Side-chain swaps in a minibinder against ribosome-binding factor A

The target was ribosome-binding factor A from the Parcubacteria group.

Target sequence: MDEKRIQRIQNTIQNELGRIIQEEFDIPPKTLISITKVEISPDKQNANIYVSIFPDEKRDHTIDLLKKGAGYLKSFLEKRIRMHPIPKLHFTYDKTIAQTSRVYALMKHRDTKKSNA

Starting binder sequence: SDEFREEQVAYFLSLPRKSALSAIKNILRSIAKNSGINVSEALEAVDKAEEGEEEDNEEDYIKAIELAVELYLKYLEADEQ

In silico complex, binder last:
């Protein structure tokens, strides 16, 4: 019961915050930001927001901007989600979406294109 | 530019499926809001990819990503001028 409710909250934050970032955040030029996971602390006062950022050279700068803008982004999230309290946002780079995963995906995509020839 | 397009497609394919679809949907909404670019076909492809079973839906999923990347690159070119 609590586990399903926590997962629902995490999914809602992921969806709404992803939309808020695209609509309200000043994303650096030619930069893609994707939320890959949301983990709420046991006391529900903090949320870790895991992000993937493309290209890799934009990563550190973009993470820094997200961290500096976390309160700003939280204020929009509070307007969209009818729960109290909205947890404090902590942005973290998602290490599980490593370069090896991108190489594998690129090889798979190229194989798909060849089979369509 | 084909290499740049492939890298962006590979980026989205490297994400969890739900995360990729959510991200491209949000990008498409932003393109529609901030330009005259028609995103209807791409949004429809996202919707189809969200509805089907993963095994039967792989073509719709790849199509959704490819269309989103194409429109995003078109949007970036227009914005640079």
């Amino acid at each position: 019961m609590d586990e399903k409710r926590i997962q629902r909250i995490q999914n809602t934050i992921q969806n709404e915050l992803g939309r808020i970032i695209q609509e309200e955040f000043d994303i650096p030029p030619k930069t893609l930001i994707s939320i890959t996971k949301v983990e709420i602390s046991p006391d529900k006062q903090n949320a870790n927001i895991y992000v993937s950022i493309f290209p890799d050279e934009k990563r550190d700068h973009t993470i820094d901007l997200l961290k500096k803008g976390a309160g700003y982004l939280k204020s929009f999230l509070e307007k969209r989600i009818r729960m109290h309290p909205i947890p404090k946002l902590h942005f973290t780079y998602d290490k599980t979406i490593a370069q090896t995963s991108r190489v594998y995906a690129l090889m798979k995509h190229r194989d798909t294109k060849k089979s369509n020839a | 530019s084909d290499e740049f397009r492939e890298e962006q497609v590979a980026y989205f394919l490297s994400l969890p499926r739900k995360s990729a679809l959510s991200a491209i949907k949000n990008i498409l909404r932003s393109i529609a809001k901030n330009s005259g670019i028609n995103v209807s076909e791409a949004l429809e492809a996202v919707d189809k990819a969200e509805e089907g079973e993963e095994e039967d839906n792989e073509e719709d999923y790849i199509k959704a990503i490819e269309l989103a990347v194409e429109l995003y690159l078109k949007y970036l070119e227009a914005d640079e001028q």

All structures and outcomes described here were predicted by computation, and none was measured experimentally.

The first variant swapped A to S at position 23 and N to H at position 26, both in the binder's second helix. A23 had only grazed target S34, while N26 had rested against target R19 and Q22. Given these swaps, the variant was expected to surpass the starting design in binding, and it became the baseline. The S23 hydroxyl hydrogen-bonded to target S34. H26 kept the old contacts, added target G18, and hydrogen-bonded to the side chain and backbone of target N15. The new polar contacts may have outweighed losses elsewhere, including a salt bridge from binder E58 to target K108, but neither swap could be credited alone.

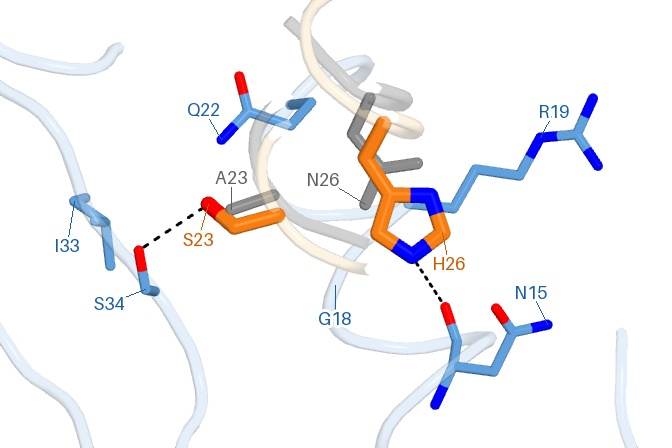
A to S at position 23 and N to H at position 26 near target N15, R19, Q22 and S34, with old side chains gray, new ones orange and target residues blue. Only one of the repeated predictions is pictured each time, with dashes for its possible hydrogen bonds; the discussion ignores those that don't recur across predictions.

The second variant swapped F to L at position 12 in the first helix, where the ring had lain against target L32. The complex was predicted to form less readily, and F12 was retained. Leucine found no steady partner, probably because it could not reach as far as the ring, and binder E80 lost its salt bridge to target K30.

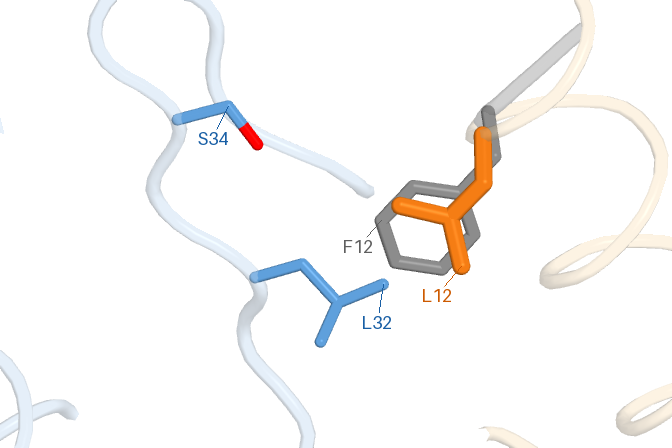
F to L at position 12, with target L32 and S34.

The third variant swapped I to W at position 27 in the second helix and E to G at position 66 in the fourth. I27 had brushed target Q22 and L32, and E66 had hydrogen-bonded to target H109. Modelled affinity moved sharply downward, and the baseline stood. W27 settled against target L32, but binder Y72 lost its contact there, and G66 made no steady contact. The bulky indole may have displaced Y72, or glycine may have cost both a hydrogen bond and helix stability.

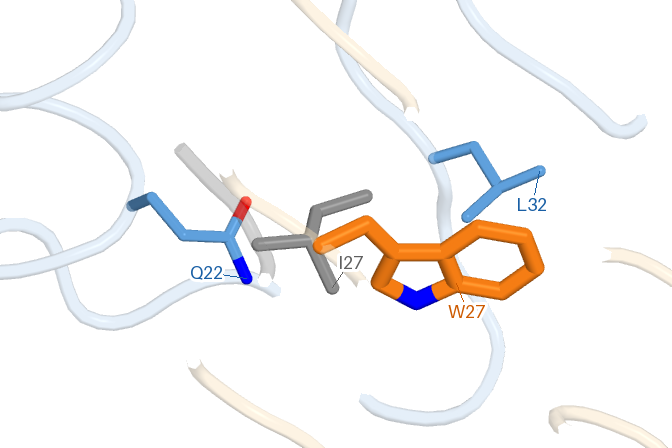
I to W at position 27, with target Q22 and L32.

The fourth variant swapped Y to W at position 11 in the first helix. The tyrosine had lain across target L32, S52 and F54, hydrogen-bonding to S34 and S52. This variant was expected to bind better than the baseline, and replaced it. W11 kept a hydrogen bond to target S52 and spread over L32, I33, S34, I53, F54 and R102. Binder F4 and P16 also gained contacts with target F54 and T36, respectively. The indole likely suited these strands because it covered more surface while still offering a hydrogen-bond donor.

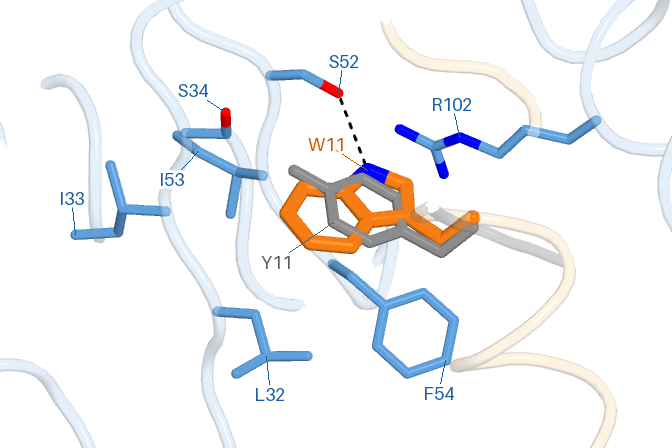
Y to W at position 11, with target L32, S34, S52 and F54.

The fifth variant swapped E to L at position 7 and Q to I at position 8, in the first helix. Both old residues had touched target F54, and Q8 had also met target L32. The complex was predicted to form more readily, and both swaps entered the baseline. L7 lay between target F54 and Y104, and I8 rested on F54. Binder A10 also reached target Y104, and binder E6 formed a salt bridge with target K108. Together, the nonpolar side chains probably matched this aromatic patch better than the polar pair had.

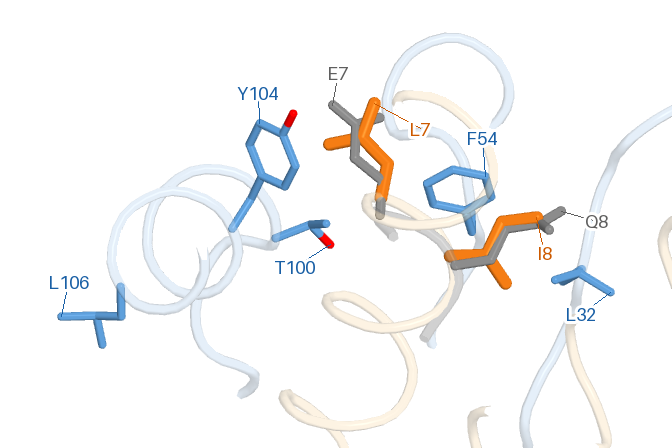
E to L at position 7 and Q to I at position 8, with target L32, F54 and Y104.

The sixth variant swapped E to R at position 6 and L to M at position 13, also in the first helix. E6 had touched target Y104 and paired with K108, while L13 had leaned on target M107. Computed affinity hardly moved, and neither swap was kept. R6 stayed against Y104 without the salt bridge, and M13 only skimmed target V103 and M107, suggesting that neither the charge pair nor the closer leucine contact was decisive.

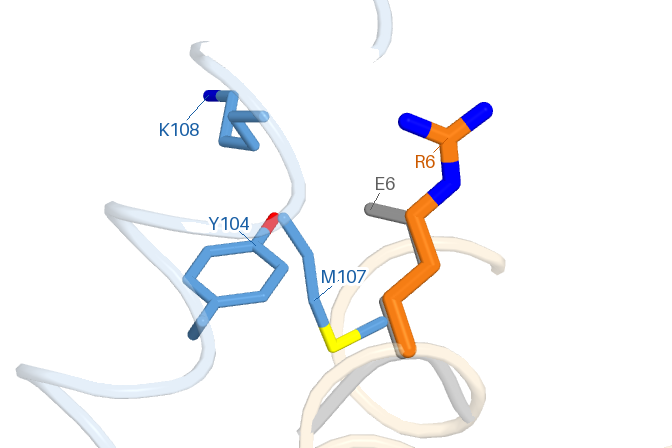
E to R at position 6, with target Y104, M107 and K108.

The seventh variant combined E to R at position 6 with S to G at position 14, at the end of the first helix. E6 had engaged target Y104 and K108, whereas S14 had only glanced off target I97, A98, T100 and V103. The variant was expected roughly to equal the baseline in binding, and was set aside. R6 kept Y104 and paired with target D111, so one salt bridge may have stood in for another. G14 remained peripheral.

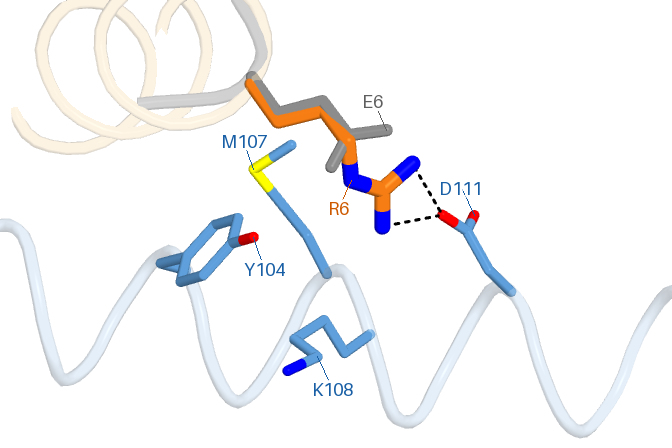
E to R at position 6, with target Y104, K108 and D111.

The eighth variant swapped A to V at position 10, where the first helix had met target V103 and Y104. The complex was predicted to form about as readily, and alanine stayed. Valine held no steady contact despite its greater size, and binder E6 lost its salt bridge to target K108. The contacts did not explain why these losses were tolerated.

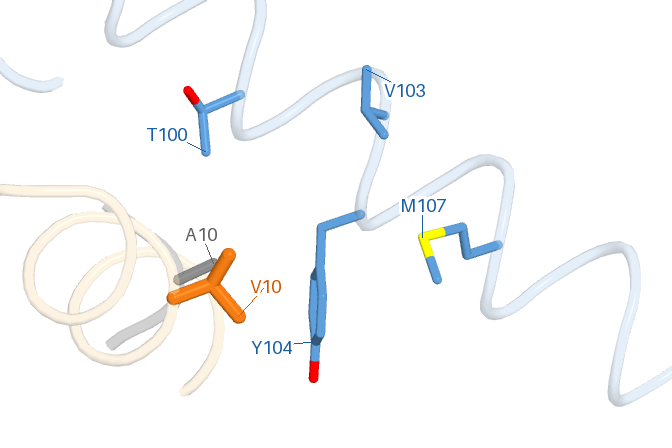
A to V at position 10, with target V103 and Y104.

The ninth variant swapped E to K at position 6 and H back to N at position 26. E6 had contacted target Y104 and K108, while H26 had hydrogen-bonded to target N15 and lain along G18, R19 and Q22. Predicted affinity was essentially unchanged, as was the baseline. K6 kept only Y104, N26 kept only R19 and Q22, and binder L76 reached target K30. Unless other changes compensated, the histidine's hydrogen bonds contributed little in this setting.

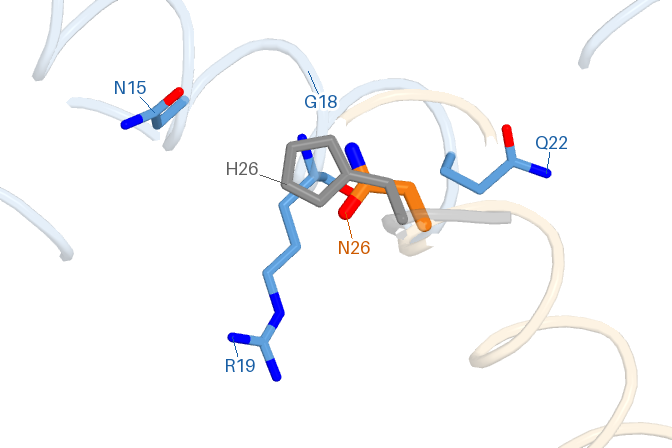
H to N at position 26, with target N15, G18, R19 and Q22.

The tenth variant swapped S to H at both positions 19 and 30 in the second helix. S19 had hydrogen-bonded to target Q14 and the backbone of I35, and S30 had touched target Q22. The variant was expected to fall short of the baseline in binding, so both serines remained. H19 still bonded to Q14, but its backbone partner became target T36, which lost contact with binder P16. H30 added a bond to the Q22 backbone, and the binder's E6 salt bridge disappeared. Crowding of the strand by the larger ring at position 19 was a plausible cause, though the swaps were not separated.

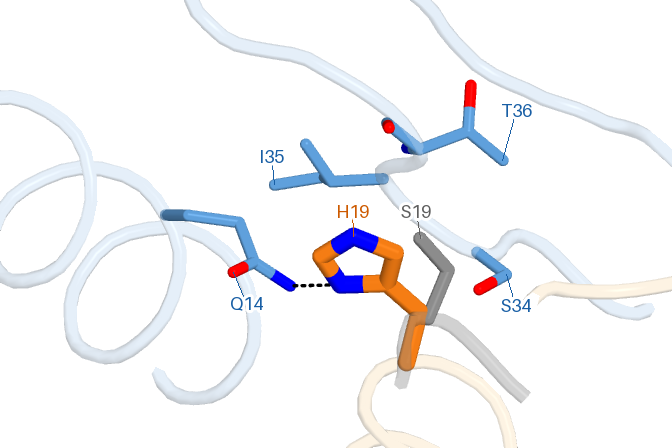
S to H at position 19, with target Q14, I35 and T36.

The eleventh variant swapped L back to E at position 7 and I to L at position 27. L7 had touched target F54 and Y104, and I27 had scarcely reached target Q22 and L32. The complex was predicted to form about as readily, and the baseline was retained. E7 kept only F54, L27 met L32, and binder E6 lost its salt bridge. Either leucine mattered little at position 7, or the added packing at position 27 offset its removal.

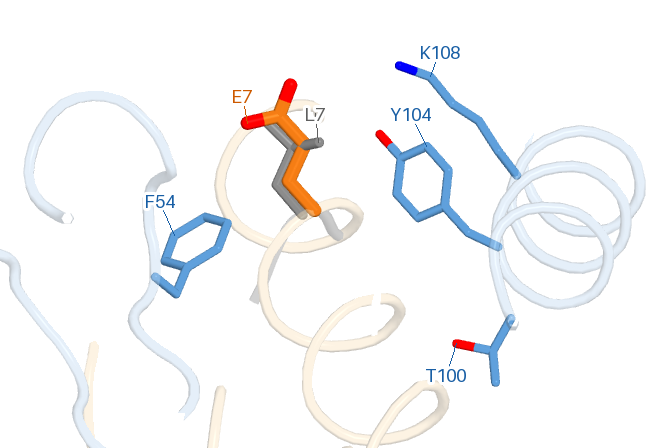
L to E at position 7, with target F54, Y104 and K108.

The twelfth variant swapped S to N at position 14 and P to V at position 16, in the loop after the first helix. S14 had sat loosely beside target I97, A98, T100 and V103, and P16 had rested on target T36 and I97. Modelled affinity fell steeply, and both swaps were discarded. N14 met target I97 and T100, but V16 had no stable partner and the binder shifted. Binder S19 lost its hydrogen bonds, although binder K18 gained polar contacts with target D94 and T96. Proline's rigid ring may have held the loop in register, though the larger residue at position 14 could also have driven the shift.

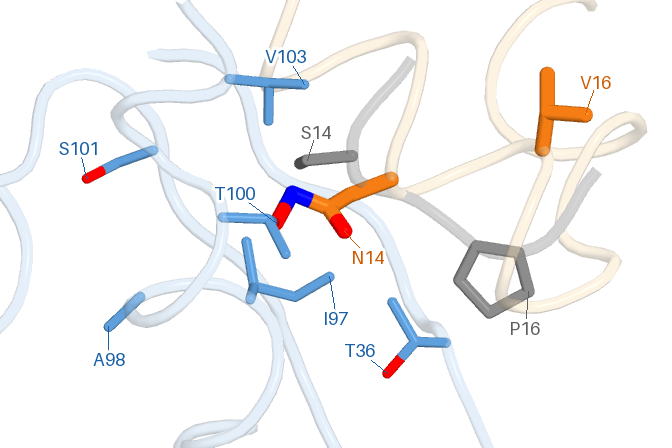
S to N at position 14 and P to V at position 16, with target T36, I97 and T100.

The thirteenth variant swapped E to V at position 6, where glutamate had touched target Y104 and paired with K108. It was expected to bind about as well as the baseline and was not adopted. V6 touched target H109 instead. As with arginine and lysine here, the salt bridge to K108 appeared dispensable, perhaps because water competes well for such charges.

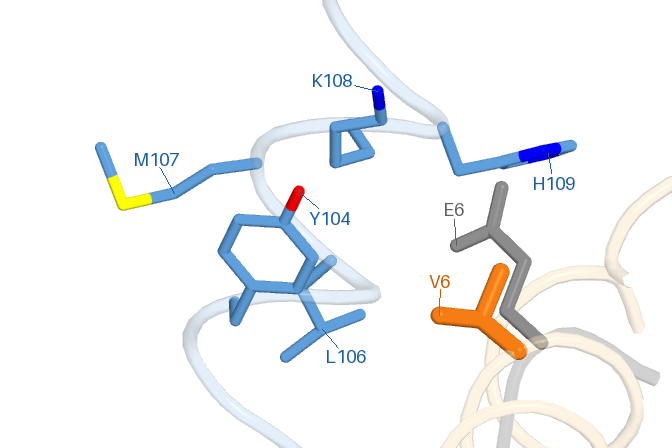
E to V at position 6, with target Y104, K108 and H109.

The fourteenth variant swapped I to D at position 8 and Y to F at position 72, in the fourth helix. I8 had rested on target F54, and Y72 on target L32. The complex was predicted to form far less readily, and the baseline stood. The binder shifted, and although F72 reached target K30, L32 and F54, D8 made no lasting contact and binder W11 lost target I53 and F54. A carboxylate beside this nonpolar patch seemed the likelier cause, since burying a charge is costly, but loss of the tyrosine hydroxyl could not be excluded.

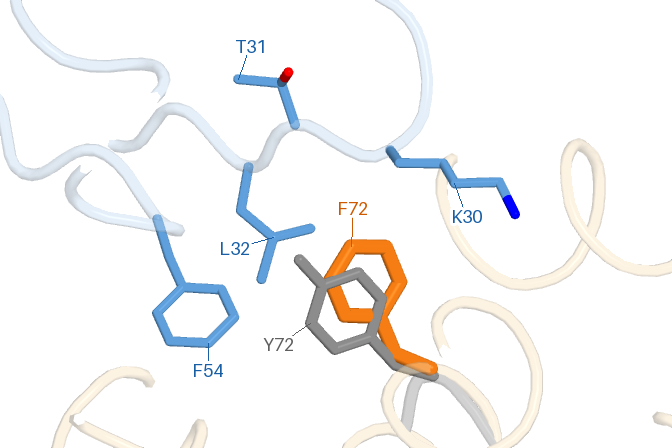
Y to F at position 72, with target K30, L32 and F54 and the old binder laid onto the new pose.

The fifteenth variant swapped I to L at position 27 and Y to W at position 72. I27 had lightly brushed target Q22 and L32, and Y72 had lain against L32. Computed affinity stayed about level, and neither swap was carried forward. Both new residues touched L32, W72 extended to target K30 and T31, and binder E6 lost its salt bridge. Extra packing may have added little because binder W11 and F12 already covered L32.

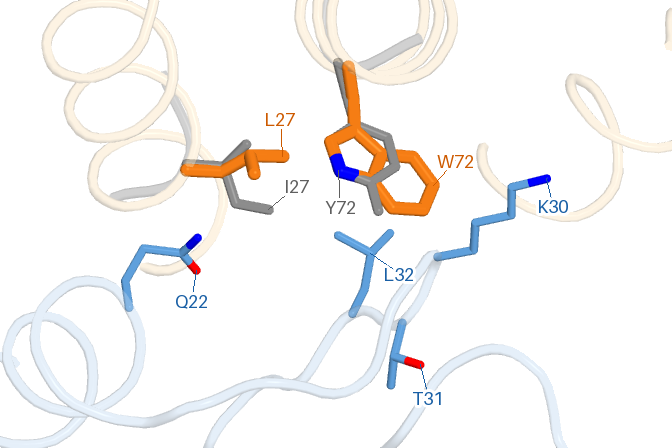
I to L at position 27 and Y to W at position 72, with target Q22, K30, T31 and L32.

The sixteenth variant swapped F to Y at position 4, early in the first helix, where the ring had met target F54. It was expected to match the baseline in binding, more or less, and F4 was kept. Tyrosine made the same contact, while binder E6 lost its salt bridge. The shared ring probably supplied the contact, with little help from the hydroxyl.

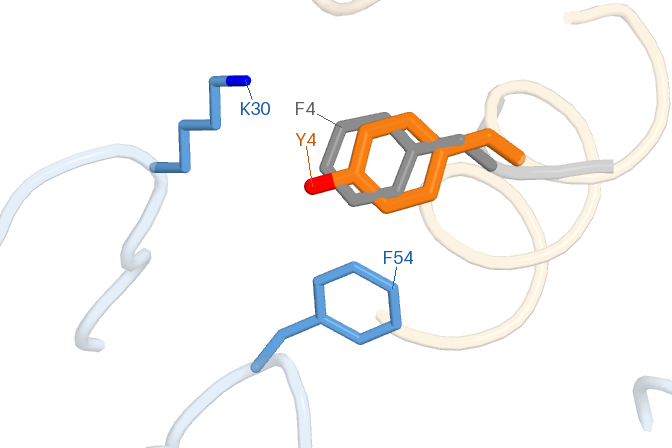
F to Y at position 4, with target K30 and F54.

The best design overall was the fifth variant, which carried L7, I8, W11, S23 and H26. Its interface was modelled with confidence, and it was predicted to bind far better than the starting design.

Final binder sequence: SDEFRELIVAWFLSLPRKSALSSIKHILRSIAKNSGINVSEALEAVDKAEEGEEEDNEEDYIKAIELAVELYLKYLEADEQ

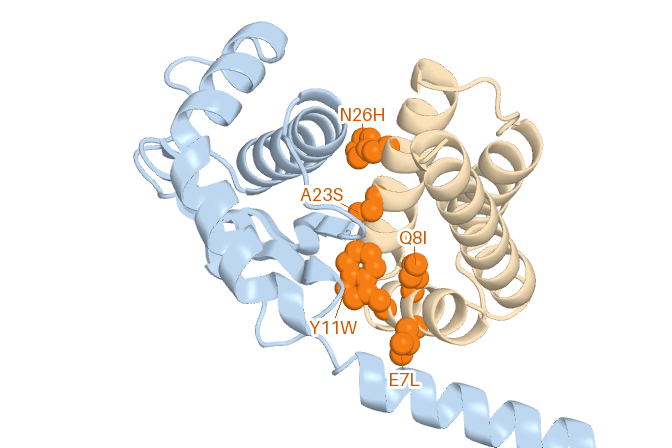
The final complex, with the target pale blue, the binder pale orange and side chains that differ from the start as orange spheres.

The predictions favored a broad nonpolar face against the target's strands at L32 and F54, extending to its helix at Y104. The clearest preferences, each isolated by a single swap, were tryptophan over tyrosine at binder position 11 and phenylalanine over leucine at position 12. Aliphatic residues at positions 7 and 8 were favored as a pair, with less evidence that position 7 needed one. Beside this face, the favored binder kept proline at position 16 and small hydrogen-bonding serines at positions 19 and 23, facing target Q14, S34 and I35. Serine at position 23 arrived together with histidine at position 26, and the histidine later appeared replaceable.

Binder position 6 tolerated either charge or none, and larger aromatics at positions 4 and 72 brought no predicted gain. The predictions disfavored variants that put an acid near target F54, enlarged binder S19, altered the turn at positions 14 and 16, or combined tryptophan at position 27 with glycine in the fourth helix, although each of these cautions rested on paired swaps.